Biochemist: How does a binder grip the exposed edge of a β-sheet, where backbone groups need hydrogen-bond partners and greasy side chains lie among charged ones? That is the problem posed by this site on puromycin-sensitive aminopeptidase from Anisakis simplex. The binder is a nanobody, numbered sequentially along its chain.

Target sequence: MKDVKTLMSSWTKQMGFPLVSVQQTVDGNKRVLKLTQKRFIADGTADENNSVWQVPITASTSADPSVIKHRMLMKEREQEFVIEGVKPDEWLKVMM

Starting nanobody: QVQLQESGGGLVQSGGSLRLSCAASRNIRILHEMGWYRQAPGNQRELVASIDNNGNTKYVDSVKGRFTISRDIAENTVYLQMNSLNPEDTAVYYCKGLERGISYSILYWGKGTQVTVSS

The predicted pose of the binder on its target:
Amino acid sequence: MKDVKTLMSSWTKQMGFPLVSVQQTVDGNKRVLKLTQKRFIADGTADENNSVWQVPITASTSADPSVIKHRMLMKEREQEFVIEGVKPDEWLKVMM
Amino acid sequence: QVQLQESGGGLVQSGGSLRLSCAASRNIRILHEMGWYRQAPGNQRELVASIDNNGNTKYVDSVKGRFTISRDIAENTVYLQMNSLNPEDTAVYYCKGLERGISYSILYWGKGTQVTVSS
């Protein structure tokens, strides 16, 4: 069972918001998603609190673009997810 | 949520041996597969050896007979025994763990440990 309180408190109790970077690698019928997050700070100064959010990540493919096939929860500063069943010639759209 | 920490790397003469360790922060039984990868300068990271939760092992041809992967479930640790080392084995060695889920899997990587084999 998902801990809604922990998810919500990472957003309501931390100042600012995360910038999430996605690096996608094709591995046959698999996609490897490397996600990183850091606090958005317009002037580029360091995040004094080392902020980490619990970020919902969803994905759809060209096979069925209107359907969210994959729902993931990013809980770490860096995480890699492996999604199966995505052909090399299909696009994968990753959304926050 | 799994942290992996490698140790045991270093400088060794050709023909020597090293034993790498990868300690996991959680019970390694939740990891369907663990393994060792290596990356030499200018190359892509490549598989060296892997072990799954049934104990099945795989090795790249260049290390067969010289390297042995094993695990200690009680210590949450995976080992790579490296014998008969040669300069081609010089690389940063990374520990990998795979946590299988229902609709996706999570990959975990250690930060790496340098192995340098001098002639």
């Amino acid at each position: 069972m998902k801990d809604v309180k922990t998810l919500m408190s990472s957003w309501t109790k931390q100042m600012g918001f995360p910038l999430v970077s996605v690096q996608q690698t094709v591995d046959g019928n698999k996609r490897v998603l490397k996600l990183t997050q850091k606090r958005f700070i317009a002037d580029g100064t360091a995040d004094e609190n080392n902020s980490v959010w619990q970020v919902p990540i969803t994905a759809s493919t060209s096979a069925d673009p209107s359907v969210i096939k994959h729902r993931m929860l990013m809980k770490e500063r860096e995480q890699e997810f492996v999604i199966e069943g995505v052909k090399p010639d299909e696009w994968l759209k990753v959304m926050m | 949520q799994v942290q992996l920490q490698e140790s045991g790397g270093g400088l060794v003469q050709s023909g020597g041996s090293l034993r790498l360790s990868c300690a996991a922060s959680r019970n390694i039984r939740i990891l369907h597969e663990m393994g060792w990868y290596r990356q030499a300068p200018g190359n892509q990271r490549e598989l060296v050896a892997s072990i799954d939760n049934n104990g099945n092992t795989k090795y790249v041809d260049s290390v067969k007979g010289r390297f042995t992967i094993s695990r200690d479930i009680a210590e949450n640790t995976v080992y790579l025994q490296m014998n008969s080392l040669n300069p081609e084995d010089t690389a940063v060695y990374y520990c990998k763990g795979l946590e299988r889920g229902i609709s996706y899997s999570i990959l975990y990587w250690g930060k790496g440990t340098q192995v340098t084999v001098s002639s």

Structural biologist: The structures and binding effects are all computed rather than measured, and may be mistaken. Initially, CDR3 runs alongside a target strand, with Ser105 and Leu107 pairing backbone to backbone with the target's Val82 and Glu80. Tyr104 and Ile106 rest on the target's Phe81. From the framework, Trp109 hydrogen-bonds to target Glu80, and Gln1 lies against target Glu76.

Biochemist: Ile102, in CDR3, has no lasting contact with the target. How should the Ile102Asp variant rank against the starting design?

Structural biologist: Above it in predicted binding, so it becomes the incumbent, the best so far. Asp102 finds no partner either, but neighbouring Ser103 gains a hydrogen bond to target His70. The aspartate may favor a loop shape that presents the serine.

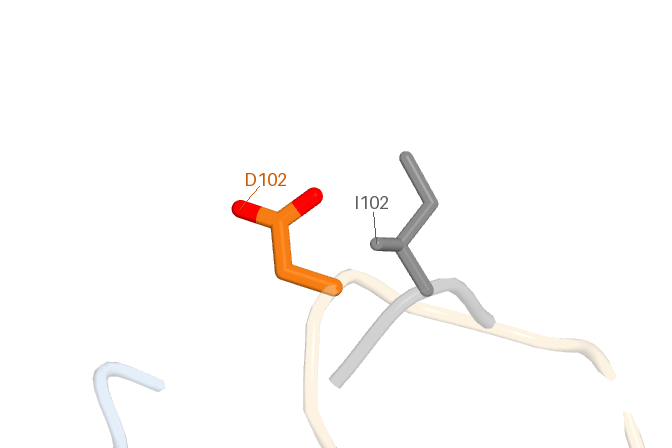
Ile102Asp, with no target residue near enough to draw; close-ups show old side chains in gray, new ones in orange and target residues in blue. Only one of the repeated predictions is pictured each time, with dashes for its possible hydrogen bonds; some don't hold up in repeat predictions, and the text doesn't count them.

Biochemist: Tyr104 lies against the target's Met72 and Phe81, and Ile106 shares that Phe81. Is Tyr104Asp with Ile106Val an upgrade?

Structural biologist: No, a large predicted downgrade, with no reliable binding geometry. Replacing a ring with a carboxylate on a greasy patch is probably costly, though the shorter valine may contribute.

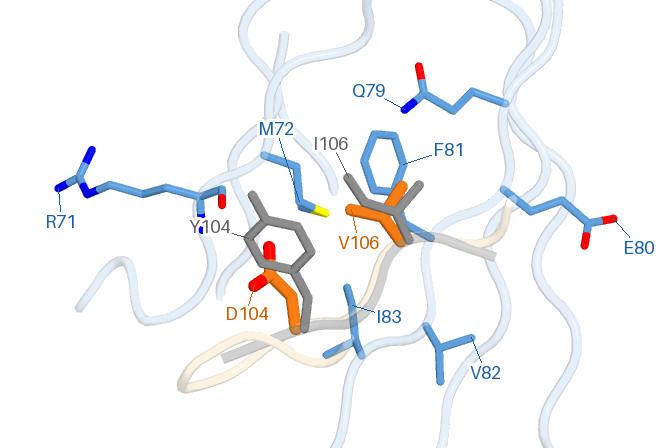
Tyr104Asp and Ile106Val with target residues including Met72 and Phe81.

Biochemist: Take Tyr104Phe at that patch, together with Leu107Arg. The leucine pairs with target Glu80 through its backbone and touches Glu80 and Val82. Affinity-enhancing or reducing?

Structural biologist: Expected to be enhancing, and both substitutions carry forward. Phe104 keeps the contacts with Met72 and Phe81. Arg107 preserves the leucine's interactions, reaches target Val32 and forms a salt bridge with Glu80. Arginine plausibly fits because its hydrocarbon stem can cover valines while its tip meets the acid, but neither substitution is tested alone.

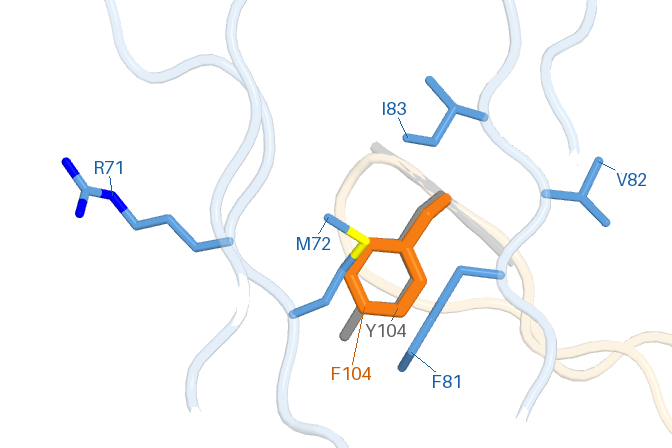
Tyr104Phe with target residues including Met72, Phe81 and Ile83.

Biochemist: Ile106 now sits against target Gln79 and Phe81. Where does Ile106Ala rank?

Structural biologist: Below the incumbent in the predictions. Alanine still touches Phe81 but loses Gln79, and a new contact between binder Phe104 and target Ile83 does not compensate. A methyl group probably covers too little surface.

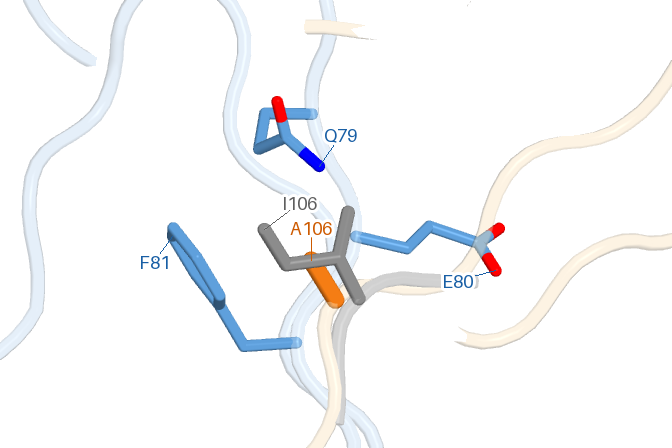
Ile106Ala beside target Gln79, Glu80 and Phe81.

Biochemist: Is Ile106Pro, at the same spot on Gln79 and Phe81, an upgrade?

Structural biologist: No, a steep predicted downgrade, and the complex cannot be placed with confidence. Proline restricts the backbone and lacks an amide hydrogen, which likely disturbs the strand pairing on either side.

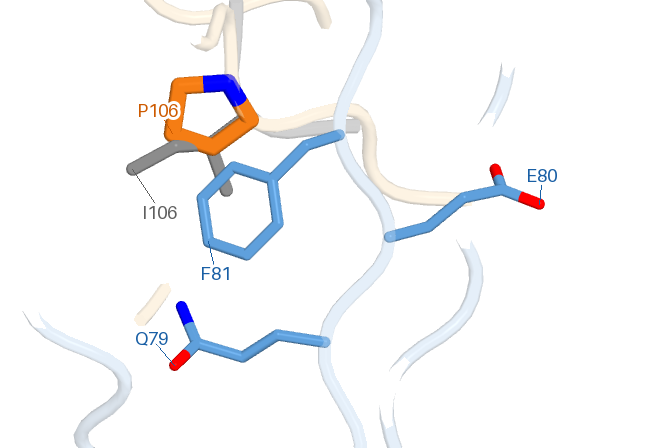
Ile106Pro with the target's Gln79, Glu80 and Phe81.

Biochemist: Earlier in CDR3, neither Glu99 nor Gly101 holds on to the target. What should Glu99Leu with Gly101Glu do to affinity?

Structural biologist: It is expected to enhance it, making this the incumbent. Neither new residue makes a steady contact, so the interface does not explain the gain. Replacing glycine might steady the loop, but that is conjecture.

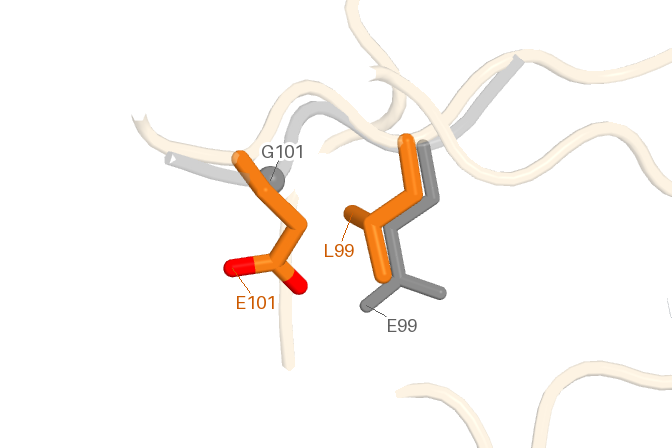
Glu99Leu and Gly101Glu, with no target residue within drawing range.

Biochemist: Arg100 only grazes target Glu84, and the new Glu101 has no partner. How does Arg100Lys with Glu101Tyr rank?

Structural biologist: About level in predicted binding, so the incumbent stays. Neither replacement engages the target. Binder Gln1 leaves target Glu76, and binder Ser103 loses a hydrogen bond to target His70, apparently at little net cost.

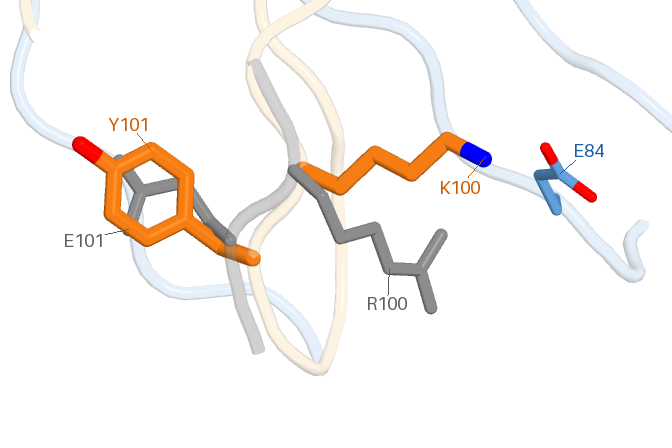
Arg100Lys and Glu101Tyr with target Glu84.

Biochemist: In the incumbent, Ser103 hydrogen-bonds to target His70 and the backbone of Lys69. Arg107 has its Glu80 salt bridge and lies on target Val32 and Val82. Is Ser103Ala with Arg107Phe an upgrade?

Structural biologist: No, the prediction is a major downgrade, without a dependable pose. The hydroxyl and the positive charge disappear together, so either loss could be responsible.

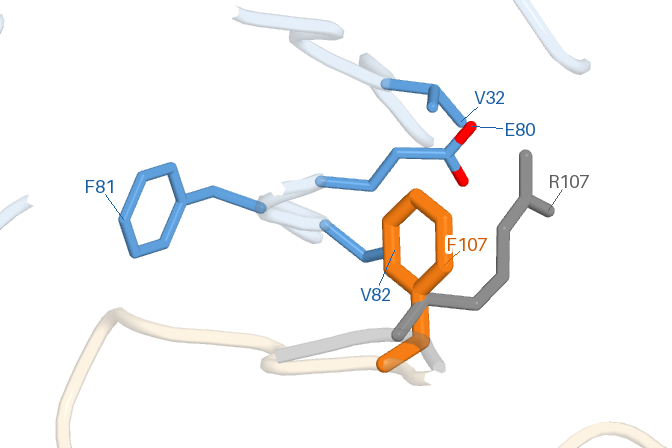
Arg107Phe, laid onto the earlier design's pose, with target Val32, Glu80, Phe81 and Val82.

Biochemist: Ser105 pairs with the backbone of target Val82, while Arg100 brushes Glu84. Would Arg100Ser with Ser105Ala enhance or reduce affinity?

Structural biologist: It is expected to reduce it. Ala105 keeps the backbone bond, Ser100 has no stable contact, and binder Ile106 slips off target Gln79. The strand may sit differently, though the cause could be either substitution.

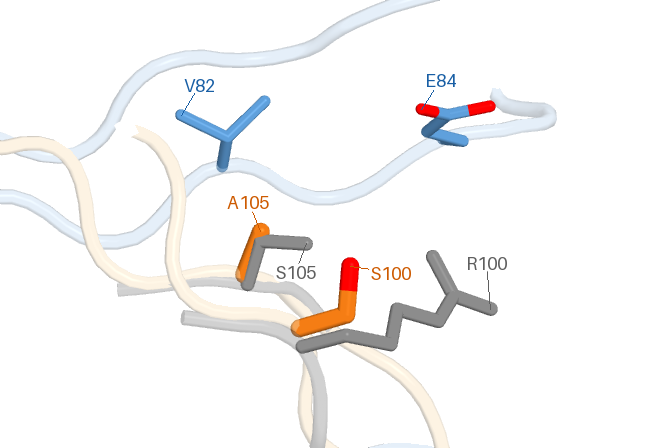
Ser105Ala and Arg100Ser with target Val82 and Glu84.

Biochemist: Leu98 just reaches target Val82, the backbone partner of Ser105. Where does Leu98Phe with Ser105Lys rank?

Structural biologist: Below the incumbent, as modelled. Lys105 retains the backbone bond and adds a salt bridge to target Glu84, while Phe98 remains marginal. The contacts do not account for the decline. An exposed ion pair may earn little against competing water, or the phenylalanine may hinder the loop.

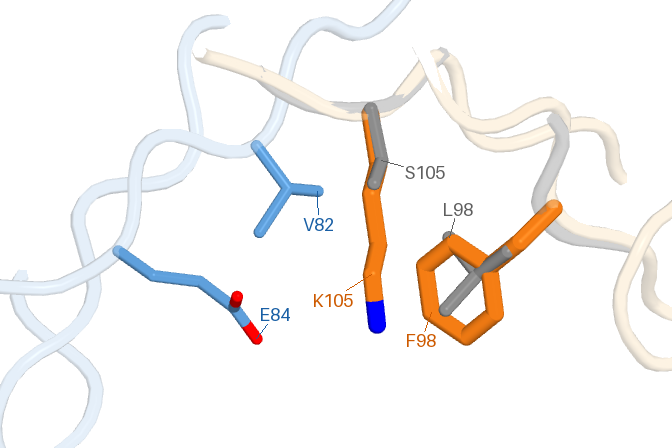
Ser105Lys and Leu98Phe with target Val82 and Glu84.

Biochemist: Over in CDR2, Asn53 has no persistent target contact. Is Asn53Lys an upgrade?

Structural biologist: No, more of a predicted sidegrade, and it is not kept. The lysine also stays clear of the target, which probably explains the indifference.

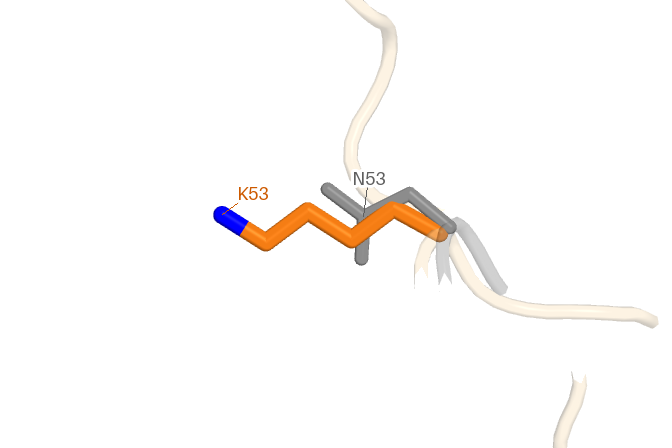
Asn53Lys, with no target residue close enough to show.

Biochemist: Return to Ser103, bonded to target Lys69 and His70, and Arg107, bridged to Glu80. What is expected of Ser103Val with Arg107Tyr?

Structural biologist: Sharply reduced affinity, with no convincing modelled complex. Valine's side chain cannot hydrogen-bond, and tyrosine, despite its hydroxyl, cannot supply a salt bridge. Again, the effects cannot be separated.

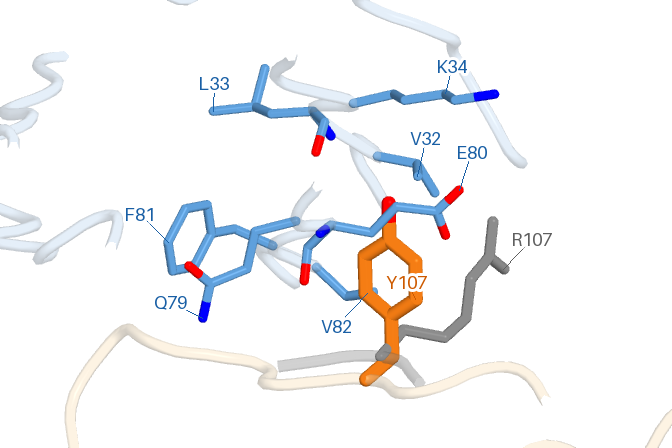
Arg107Tyr, laid onto the earlier design's pose, with target residues including Val32, Glu80 and Val82.

Biochemist: Suppose Ser103Ile changes that same serine, and Ile106Val shortens the residue on target Gln79 and Phe81. How does the pair rank?

Structural biologist: Far below the incumbent in predicted binding. Val106 keeps both contacts, whereas Ile103 merely leans on Lys69 and His70 without the hydrogen bonds. That suggests the polar interactions matter, although the valine is not cleared.

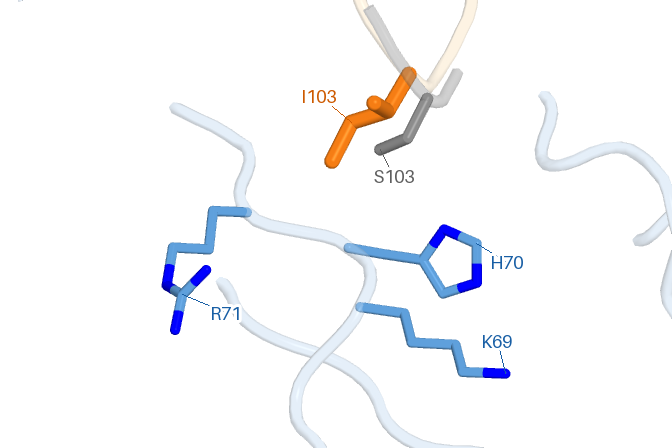
Ser103Ile with target Lys69, His70 and Arg71.

Biochemist: The binder's His32, in CDR1, makes no regular contact. Is His32Asp an upgrade?

Structural biologist: It is predicted to be a sidegrade, leaving the incumbent in place. Asp32 does not engage the target. Binder Gln1 again loses target Glu76, suggesting that this contact is dispensable.

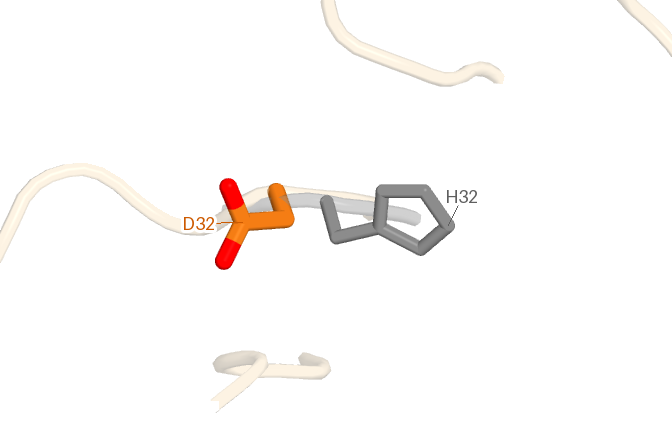
His32Asp in the binder, with no target residue near enough to appear.

Biochemist: Phe104 covers target Met72 and Phe81, and Ser105 pairs with Val82. Is Phe104Met with Ser105Glu enhancing or reducing?

Structural biologist: Expected to be strongly reducing, and no trustworthy pose emerges. Flexible methionine may be a poor substitute for a flat ring, and glutamate could be repelled by target Glu84.

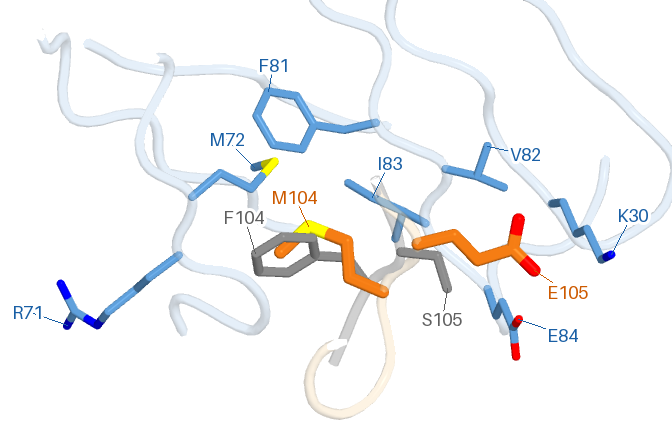
Phe104Met and Ser105Glu with target residues including Met72, Phe81, Val82 and Glu84.

Biochemist: Ser105 and Arg107 provide the backbone bonds to target Val82 and Glu80. Where does Ser105Gly with Arg107Gly rank?

Structural biologist: Far below the incumbent, with the predicted arrangement unresolved. Glycine can make those bonds in principle, but its flexibility probably makes the strand costlier to order. The arginine's packing and charge are gone too.

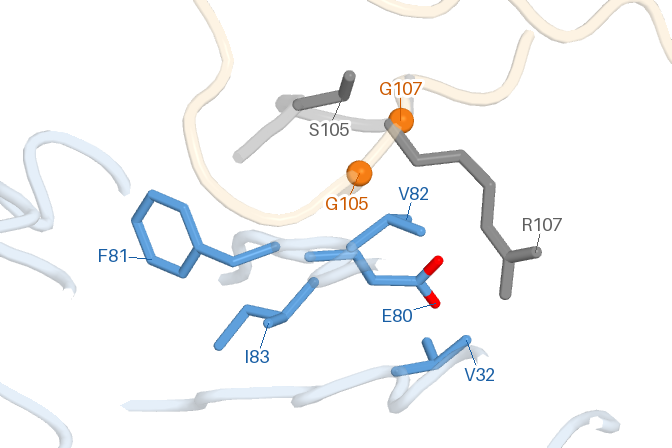
Arg107Gly and Ser105Gly, laid onto the earlier design's pose, with target residues including Val32, Glu80 and Val82.

Biochemist: Ile106 meets target Gln79 and Phe81, and Arg107 meets Val32, Glu80 and Val82. Is Ile106Phe with Arg107Leu an upgrade?

Structural biologist: No, a large computed downgrade, lacking a credible pose. Leucine gives up the salt bridge, yet earlier designs dock with leucine there. I therefore suspect that the bulky ring at 106 also fits poorly.

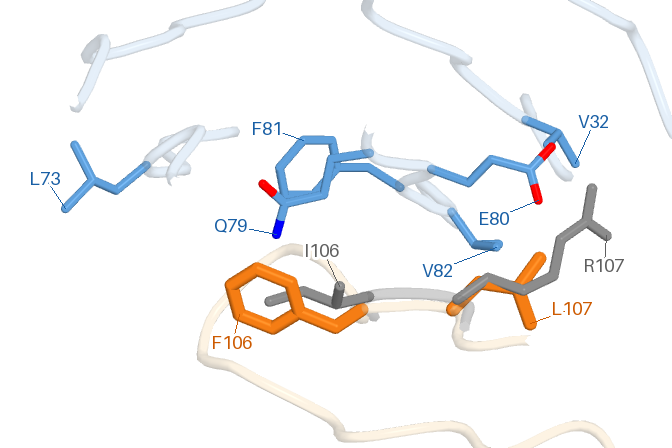
Arg107Leu and Ile106Phe with target residues including Val32, Gln79, Glu80 and Phe81.

Biochemist: What about Leu98Pro, at the glancing contact with target Val82, together with Ile106Pro on Gln79 and Phe81?

Structural biologist: Expected to reduce affinity greatly, with no well-defined complex. Proline at 106 does that by itself, so this says little about position 98.

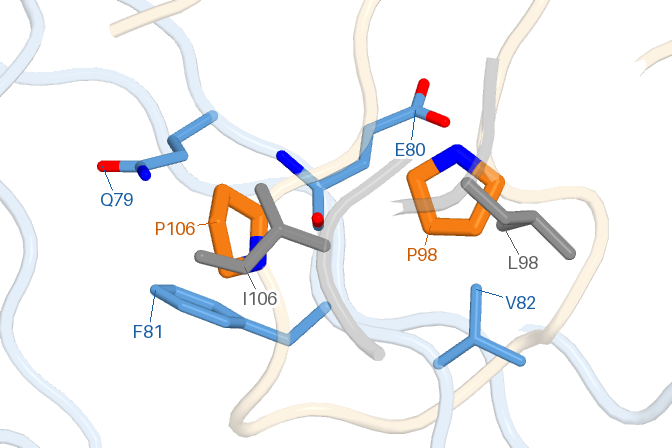
Ile106Pro and Leu98Pro, laid onto the earlier design's pose, with target Gln79, Glu80, Phe81 and Val82.

Biochemist: Which design comes out best overall?

Structural biologist: The one carrying Glu99Leu, Gly101Glu, Ile102Asp, Tyr104Phe and Leu107Arg. Its predicted binding is far better than the starting design's, though confidence in the interface is only moderate.

Final sequence: QVQLQESGGGLVQSGGSLRLSCAASRNIRILHEMGWYRQAPGNQRELVASIDNNGNTKYVDSVKGRFTISRDIAENTVYLQMNSLNPEDTAVYYCKGLLREDSFSIRYWGKGTQVTVSS

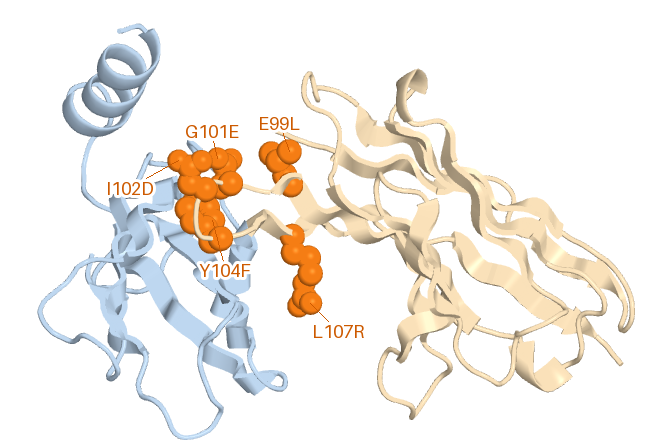
The final complex, with the target pale blue, the binder pale orange and side chains that differ from the start as orange spheres.

Biochemist: So what does this target want from a binder?

Structural biologist: The predictions favor a CDR3 strand whose backbone at 105 and 107 pairs with target Val82 and Glu80, with binder Trp109 also bonding to Glu80. Along that strand, they favor serine at 103 for the target's Lys69 and His70, an aromatic ring at 104 for Met72 and Phe81, serine at 105, isoleucine at 106 for Gln79 and Phe81, and arginine at 107 to span Val32, Val82 and Glu80. Residues just before the strand, such as Asp102, seem to help indirectly.

They disfavor alanine or proline at 106. With less certainty, because these substitutions come in pairs, they also disfavor glycines within the strand, acids at 104 or 105, nonpolar residues at 103, a bulky ring at 106 and loss of the positive charge at 107.